Antibody Fv variants against the biotin carboxyl carrier protein of acetyl-CoA carboxylase

Target, from Pseudomonadota: MLEVTAPFVGIFYRAPRPGAPPYIEVGSQVVEDTTIGIIEVMKLMNAVRAEARGTVVEILVADGAVVEYGQALVRISRGAQRG

Starting Fv: VH: EVQLVQSGAEVKKPGASVKVSCKASGYNFLNFEMYWVRQAPGQGLEWIGEILPGSGITNFNEKFKSRATLTVDTSTSTAYLELSSLRSEDTAVYYCARSYSGSYWGQGTLVTVSS VL: DIQMTQSPSSLSASVGDRVTITCKASQNIINRVAWFQQKPGKAPKGLIRSASTLASGVPSRFSGSGSGTDFTLTISSLQPEDFATYYCQQSFLGSSTFGQGTKVEIK

Co-folded model of the target and the binder:
Amino acid sequence: MLEVTAPFVGIFYRAPRPGAPPYIEVGSQVVEDTTIGIIEVMKLMNAVRAEARGTVVEILVADGAVVEYGQALVRISRGAQRG
Amino acid sequence: EVQLVQSGAEVKKPGASVKVSCKASGYNFLNFEMYWVRQAPGQGLEWIGEILPGSGITNFNEKFKSRATLTVDTSTSTAYLELSSLRSEDTAVYYCARSYSGSYWGQGTLVTVSS
Amino acid sequence: DIQMTQSPSSLSASVGDRVTITCKASQNIINRVAWFQQKPGKAPKGLIRSASTLASGVPSRFSGSGSGTDFTLTISSLQPEDFATYYCQQSFLGSSTFGQGTKVEIK
């Protein structure tokens, strides 16, 4: 079980824009570079990447919530390590 | 299979503009950042900027911000870099890349600016 | 504007040597560093992200370390295919900068 953590303090958004579907949901398959959300830091928008390969099992932070550096955002179940 | 295929080489005069395309395939275009990087002959890598295709959000190297435009066409999964007011020092190979960790890069587009 | 100062600019080493390349950021960038390998005539290839995370498919002889301002790429046992130029890149808060590169030559 891996956690995707916030790389910056800021406001976390789950979707690319208001009204759009979230980047990921519980059950989504992700790879290391998959965008899982956006963090707004001082009006700059920064993609947050999964940084791991696997399946999203839990989303820990609400859309529009303030997050802190290192705060867990998403939990990922890794794929098989040996095949 | 993930692929990024760029438009062909360009020759331009100083003061002109160039528009480089980068067609993506093999993945969900909306879910990954697209970076633009250039490399002048014999020189190192230089970041131009990035775009989030789903939102249209862009971030730029300040050096290029006044002259560079990044856009996408989501219906064709194609990213574009337009650089205006070209100078001879803009002669470089221009790359698109998916994410800064760099697993997937386009083949590069040589842009030559000469009088 | 965040500068990345990379050293050395070039080095020569023998197959099997441990090679260390460093990057220093002009301000604290936490762990927002990636490392790339580029061979002549080719696009760069990602090796390390987030200072220490090995990219998929990259041999385990490559490793990254550091936080804050000082970052290191290490090749634990240099192989002939590791002849290349290496770049660090910062990606802190909506900006990015590459180091100037380190050319690794095999003796």

The site spans target strand residues I38, V41, L44 to A47 and R49, along with loop residues that include P7, F8, P16, R17, Y23, V31 to T35, E51 and Y69. Binder residues are marked HC (heavy chain) or LC (light chain), and numbering runs sequentially along each chain instead of following an antibody scheme. Every structure and binding outcome here is computed, and none is measured. Each variant is built on and compared with the reference, the best design up to that point.

Variant LC I30Q has a predicted affinity about equal to that of the reference. This CDR-L1 position lies against target Y69 with either side chain, suggesting that the contact does not require a purely hydrophobic partner. The starting design remains the reference.

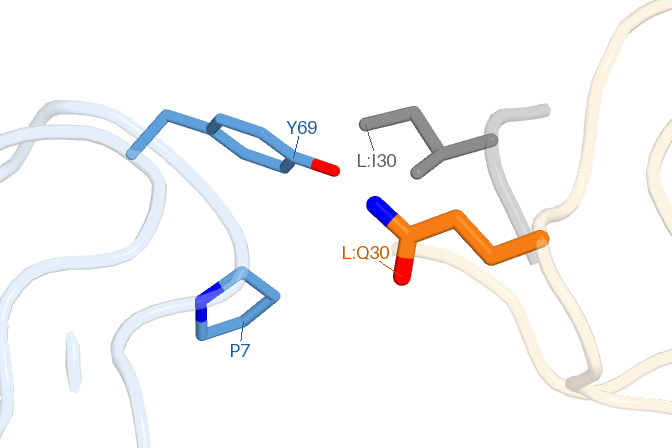
LC I30Q near target P7 and Y69, with the old side chain in gray, the new one in orange and target residues in blue. Dashes in these pictures mark polar contacts in a single prediction; the text counts only contacts that most of the models share.

Predicted binding after LC L93M deteriorates. The CDR-L3 leucine touches target F8 and V41, whereas the methionine variant cannot be placed reliably on the target. Both residues are hydrophobic, so the branched, less flexible shape of leucine may be what suits this patch.

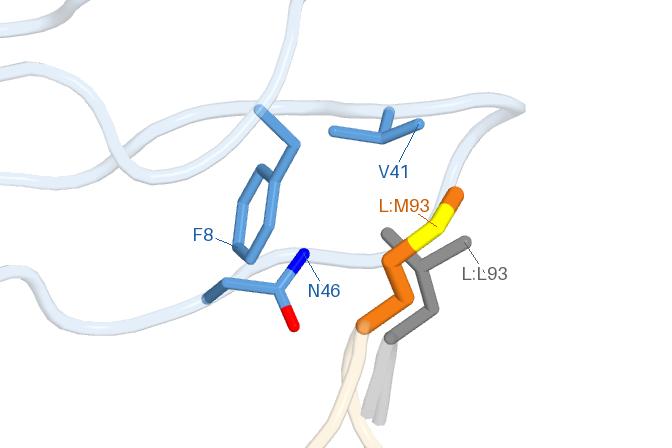
LC L93M with target F8, V41 and N46.

When HC F32L is applied, contact with the target should weaken. In CDR-H1, the phenylalanine rests against target V31, D33 and T34, and with leucine the model finds no dependable binding arrangement. A flat ring probably covers this loop better than a smaller aliphatic group.

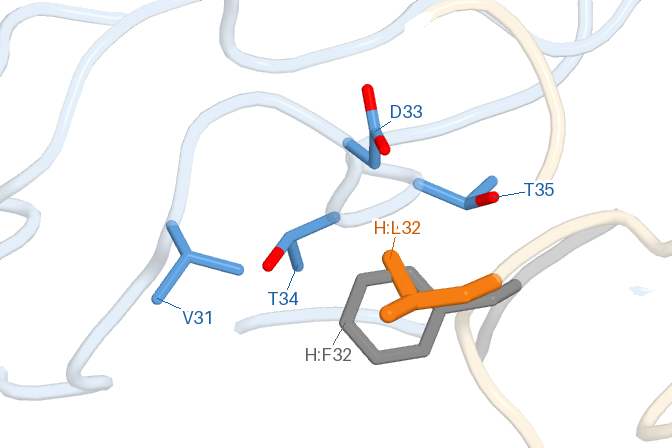
HC F32L beside target V31, D33, T34 and T35.

With HC E33W, modelled affinity falls. The CDR-H1 glutamate contacts target A47 and forms a salt bridge with target R49. Tryptophan removes the charge and adds bulk, either of which could explain why the placement of the Fv becomes uncertain.

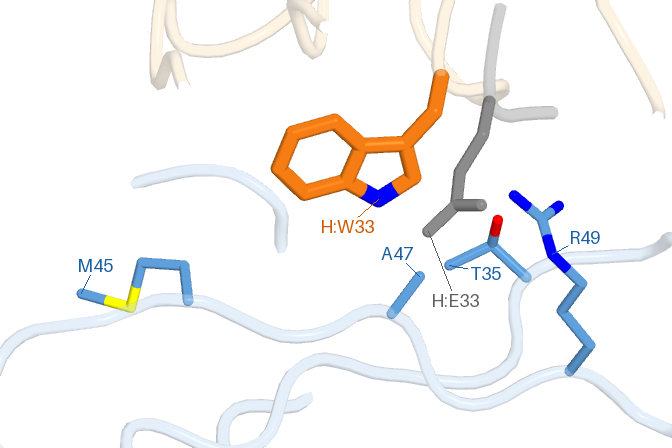
HC E33W with target T35, M45, A47 and R49.

The binder with HC N31L/LC A55Q is a stronger predicted hit than the reference. HC position 31, in CDR-H1, keeps both hydrogen bonds from its backbone to target T35. LC position 55, in CDR-L2, has no lasting target contact before or after. In CDR-H3, HC Y100 gains a contact with target E51, while HC S99 no longer rests against target D33. These shifts do not clearly explain the gain, and neither substitution can be credited alone. Both carry forward in the new reference.

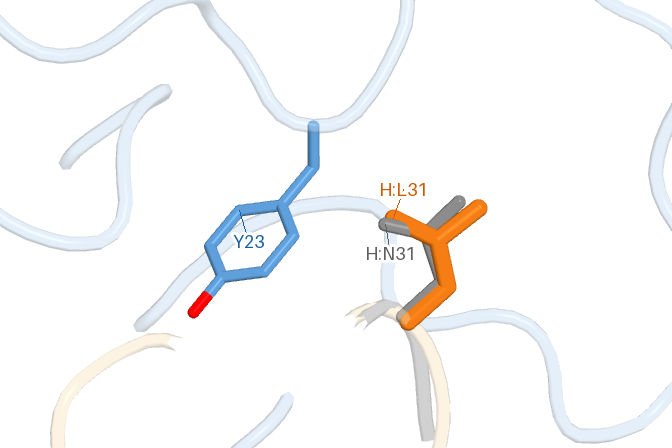
HC N31L near target Y23.

Variant HC E33A lowers predicted affinity. The salt bridge to target R49 is no longer possible, and no reliable complex emerges. Since a small neutral residue and a large one both do worse here, loss of the carboxylate is the likely common cause.

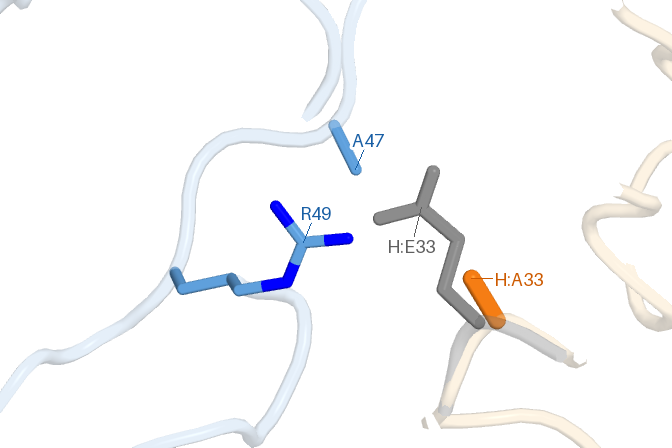
HC E33A facing target A47 and R49.

Modelled binding after LC R32G/G94S deteriorates sharply, leaving no trustworthy arrangement to inspect. In the reference, LC R32 of CDR-L1 sits near the like charge of target R49, and the backbone of LC G94 in CDR-L3 hydrogen-bonds to target N46. Any relief of repulsion is evidently insufficient. A new glycine could loosen one loop, or serine could distort the other, but the two effects cannot be separated.

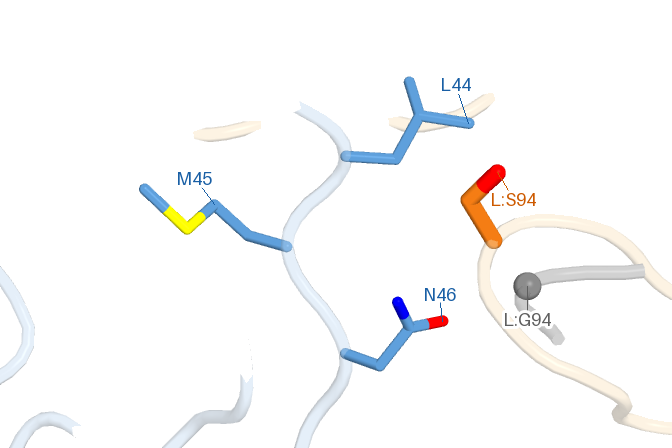
LC G94S alongside target L44, M45 and N46.

With HC S55V, the interaction is expected to weaken. The CDR-H2 serine touches target P16, and valine keeps that contact while also reaching target R17. The added contact does not account for the decline, though a branched, nonpolar side chain may be awkward in this turn.

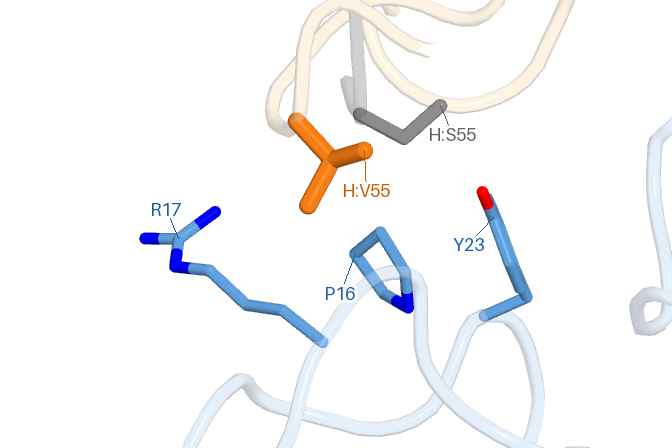
HC S55V with target P16, R17 and Y23.

HC L31F makes predicted affinity fall steeply. The leucine's hydrogen bonds to target T35 come from its backbone, so phenylalanine could in principle keep them, yet the model no longer settles on a complex. The ring may be too large to let CDR-H1 approach closely.

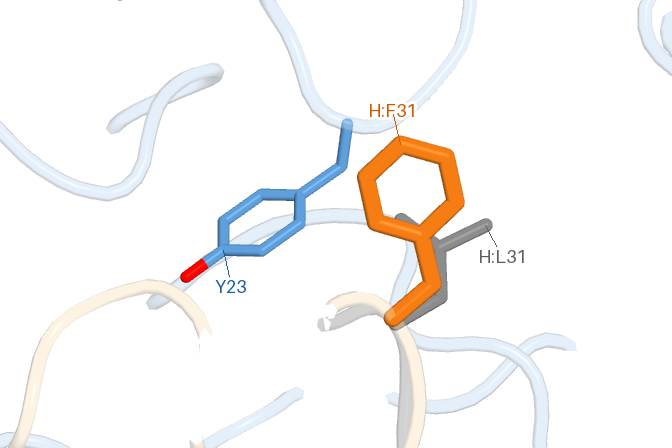
HC L31F near target Y23.

The binder with HC G54S is a weaker predicted hit. The CDR-H2 glycine makes a backbone hydrogen bond to target R17, while the serine variant has no well-defined placement. Its hydroxyl may be poorly accommodated so close to the target surface.

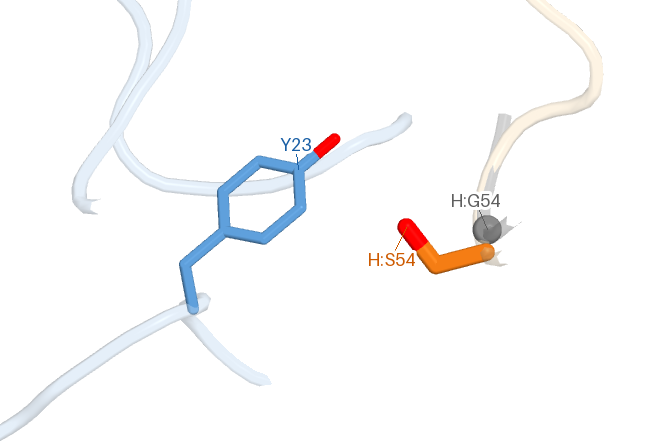
HC G54S near target Y23.

Variant LC I30Q, now on the HC N31L/LC A55Q background, increases predicted affinity. Glutamine again replaces isoleucine against target Y69, so the contacts do not explain why a previously neutral substitution helps. Its effect may depend on the rest of the Fv. LC Q30 joins the reference.

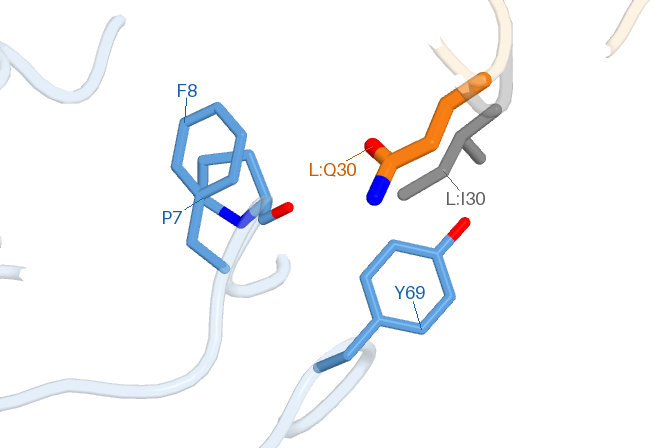
LC I30Q with target P7, F8 and Y69.

Computed binding after HC F32Y deteriorates greatly. Tyrosine preserves the contacts with target V31, D33 and T34 and adds a hydrogen bond to T34. That bond may not repay the cost of taking a hydroxyl out of water and fitting it here. Together with the leucine result, this points to a preference for a plain aromatic ring.

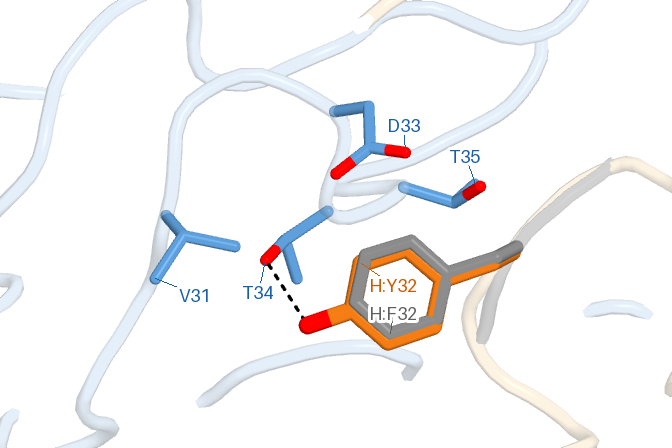
HC F32Y against target V31, D33, T34 and T35.

When HC G54A is applied, contact with the target should strengthen. Alanine retains the backbone hydrogen bond to target R17 and adds contacts with target P16 and Y23, although HC I57 loses touch with target I38. A methyl group plausibly fills a small nonpolar space between the two rings, where the larger, polar serine would fit less well. This variant becomes the reference.

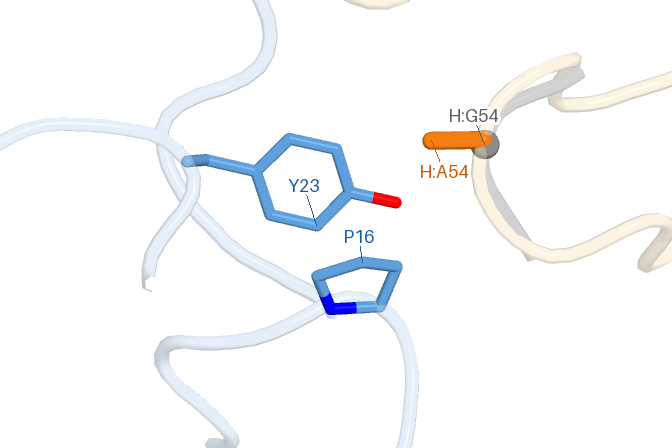
HC G54A with target P16 and Y23.

Under LC R32F, modelled affinity falls. In the current reference, the arginine lies against target F8 as well as near target R49. Phenylalanine removes the like-charge pairing and touches target P7 and F8, so the contacts alone do not explain the loss. The apparent repulsion may cost less than arginine contributes.

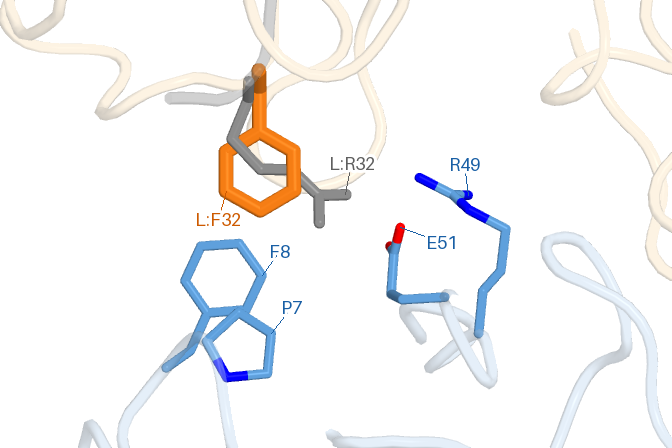
LC R32F among target P7, F8, R49 and E51.

The binder with HC L31A/LC R32N is a much weaker predicted hit, and its position on the target is unresolved. In the reference, HC L31 now touches target T34 in addition to bonding with T35, and LC R32 touches target F8. Shortening either side chain could remove useful packing, but the loss cannot be assigned to one of them.

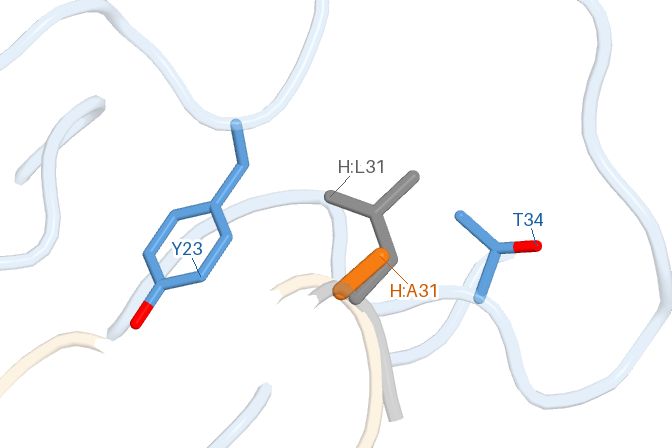
HC L31A near target Y23 and T34.

Variant HC Y35E decreases predicted affinity by a wide margin. The CDR-H1 tyrosine hydrogen-bonds to target R49, whereas glutamate makes no persistent target contact. Although its charge complements arginine, it is probably too short to reach, and it puts a second acid near HC E33.

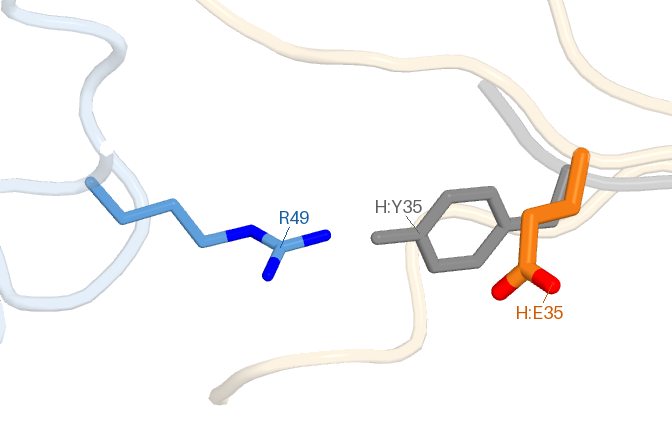
HC Y35E and target R49.

Predicted binding after HC Y100R remains comparable. The CDR-H3 tyrosine touches target D33, R49 and E51 and hydrogen-bonds to E51. Arginine gives up these contacts and brings a like charge near target R49. HC Y35 also loses its hydrogen bond to R49, while HC I57 regains its contact with target I38. The contacts leave the even outcome largely unexplained, and the reference keeps its tyrosine.

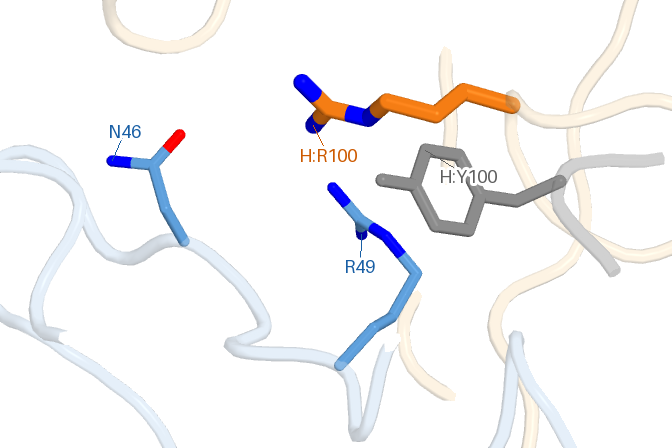
HC Y100R near target N46 and R49, with the old binder superimposed on the new pose.

The best design overall carries HC N31L/G54A and LC I30Q/A55Q. It is predicted to bind far better than the starting Fv, with moderate confidence in the modelled interface. In its final model, LC Q30 hydrogen-bonds to the backbone of target P7, a possible benefit of the amide, and HC R98 forms a salt bridge with target D33.

Final Fv: VH: EVQLVQSGAEVKKPGASVKVSCKASGYNFLLFEMYWVRQAPGQGLEWIGEILPASGITNFNEKFKSRATLTVDTSTSTAYLELSSLRSEDTAVYYCARSYSGSYWGQGTLVTVSS VL: DIQMTQSPSSLSASVGDRVTITCKASQNIQNRVAWFQQKPGKAPKGLIRSASTLQSGVPSRFSGSGSGTDFTLTISSLQPEDFATYYCQQSFLGSSTFGQGTKVEIK

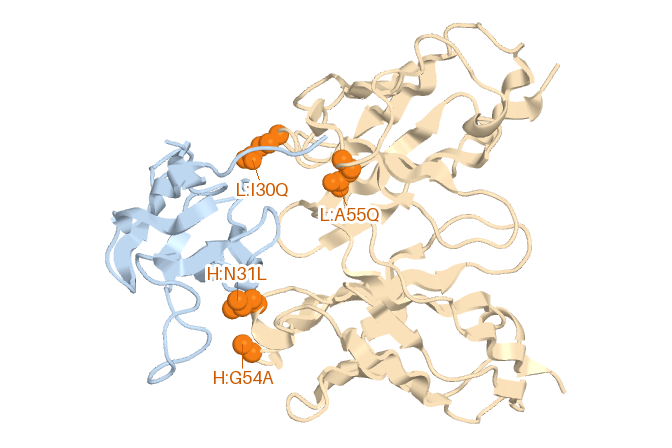
The whole final complex, with the target in pale blue, the binder in pale orange and side chains that differ from the start as orange spheres.

The predictions favor a binder that meets target R49 with a carboxylate at HC 33 and a tyrosine at HC 35. Along target V31 to T35, they favor phenylalanine at HC 32 and leucine at HC 31, whose backbone bonds to T35, although the gain with that leucine is seen only together with LC Q55. Near target P16, R17 and Y23, small side chains do best, with alanine at HC 54 and serine at HC 55. Around target P7, F8 and V41, the preferred LC residues are leucine at 93, arginine at 32 and, on the improved background, glutamine at 30. HC 100 accepts either tyrosine or arginine. Backbone hydrogen bonds at LC G94, with target N46, and from HC N59 to target M45 also support the modelled interface, though neither is tested alone.

The predictions argue against removing the acid at HC 33, placing another at HC 35, adding a hydroxyl at HC 32 or HC 54, or introducing a ring at HC 31. An extra contact or the removal of a like-charge pair is not enough by itself to improve predicted binding to this target.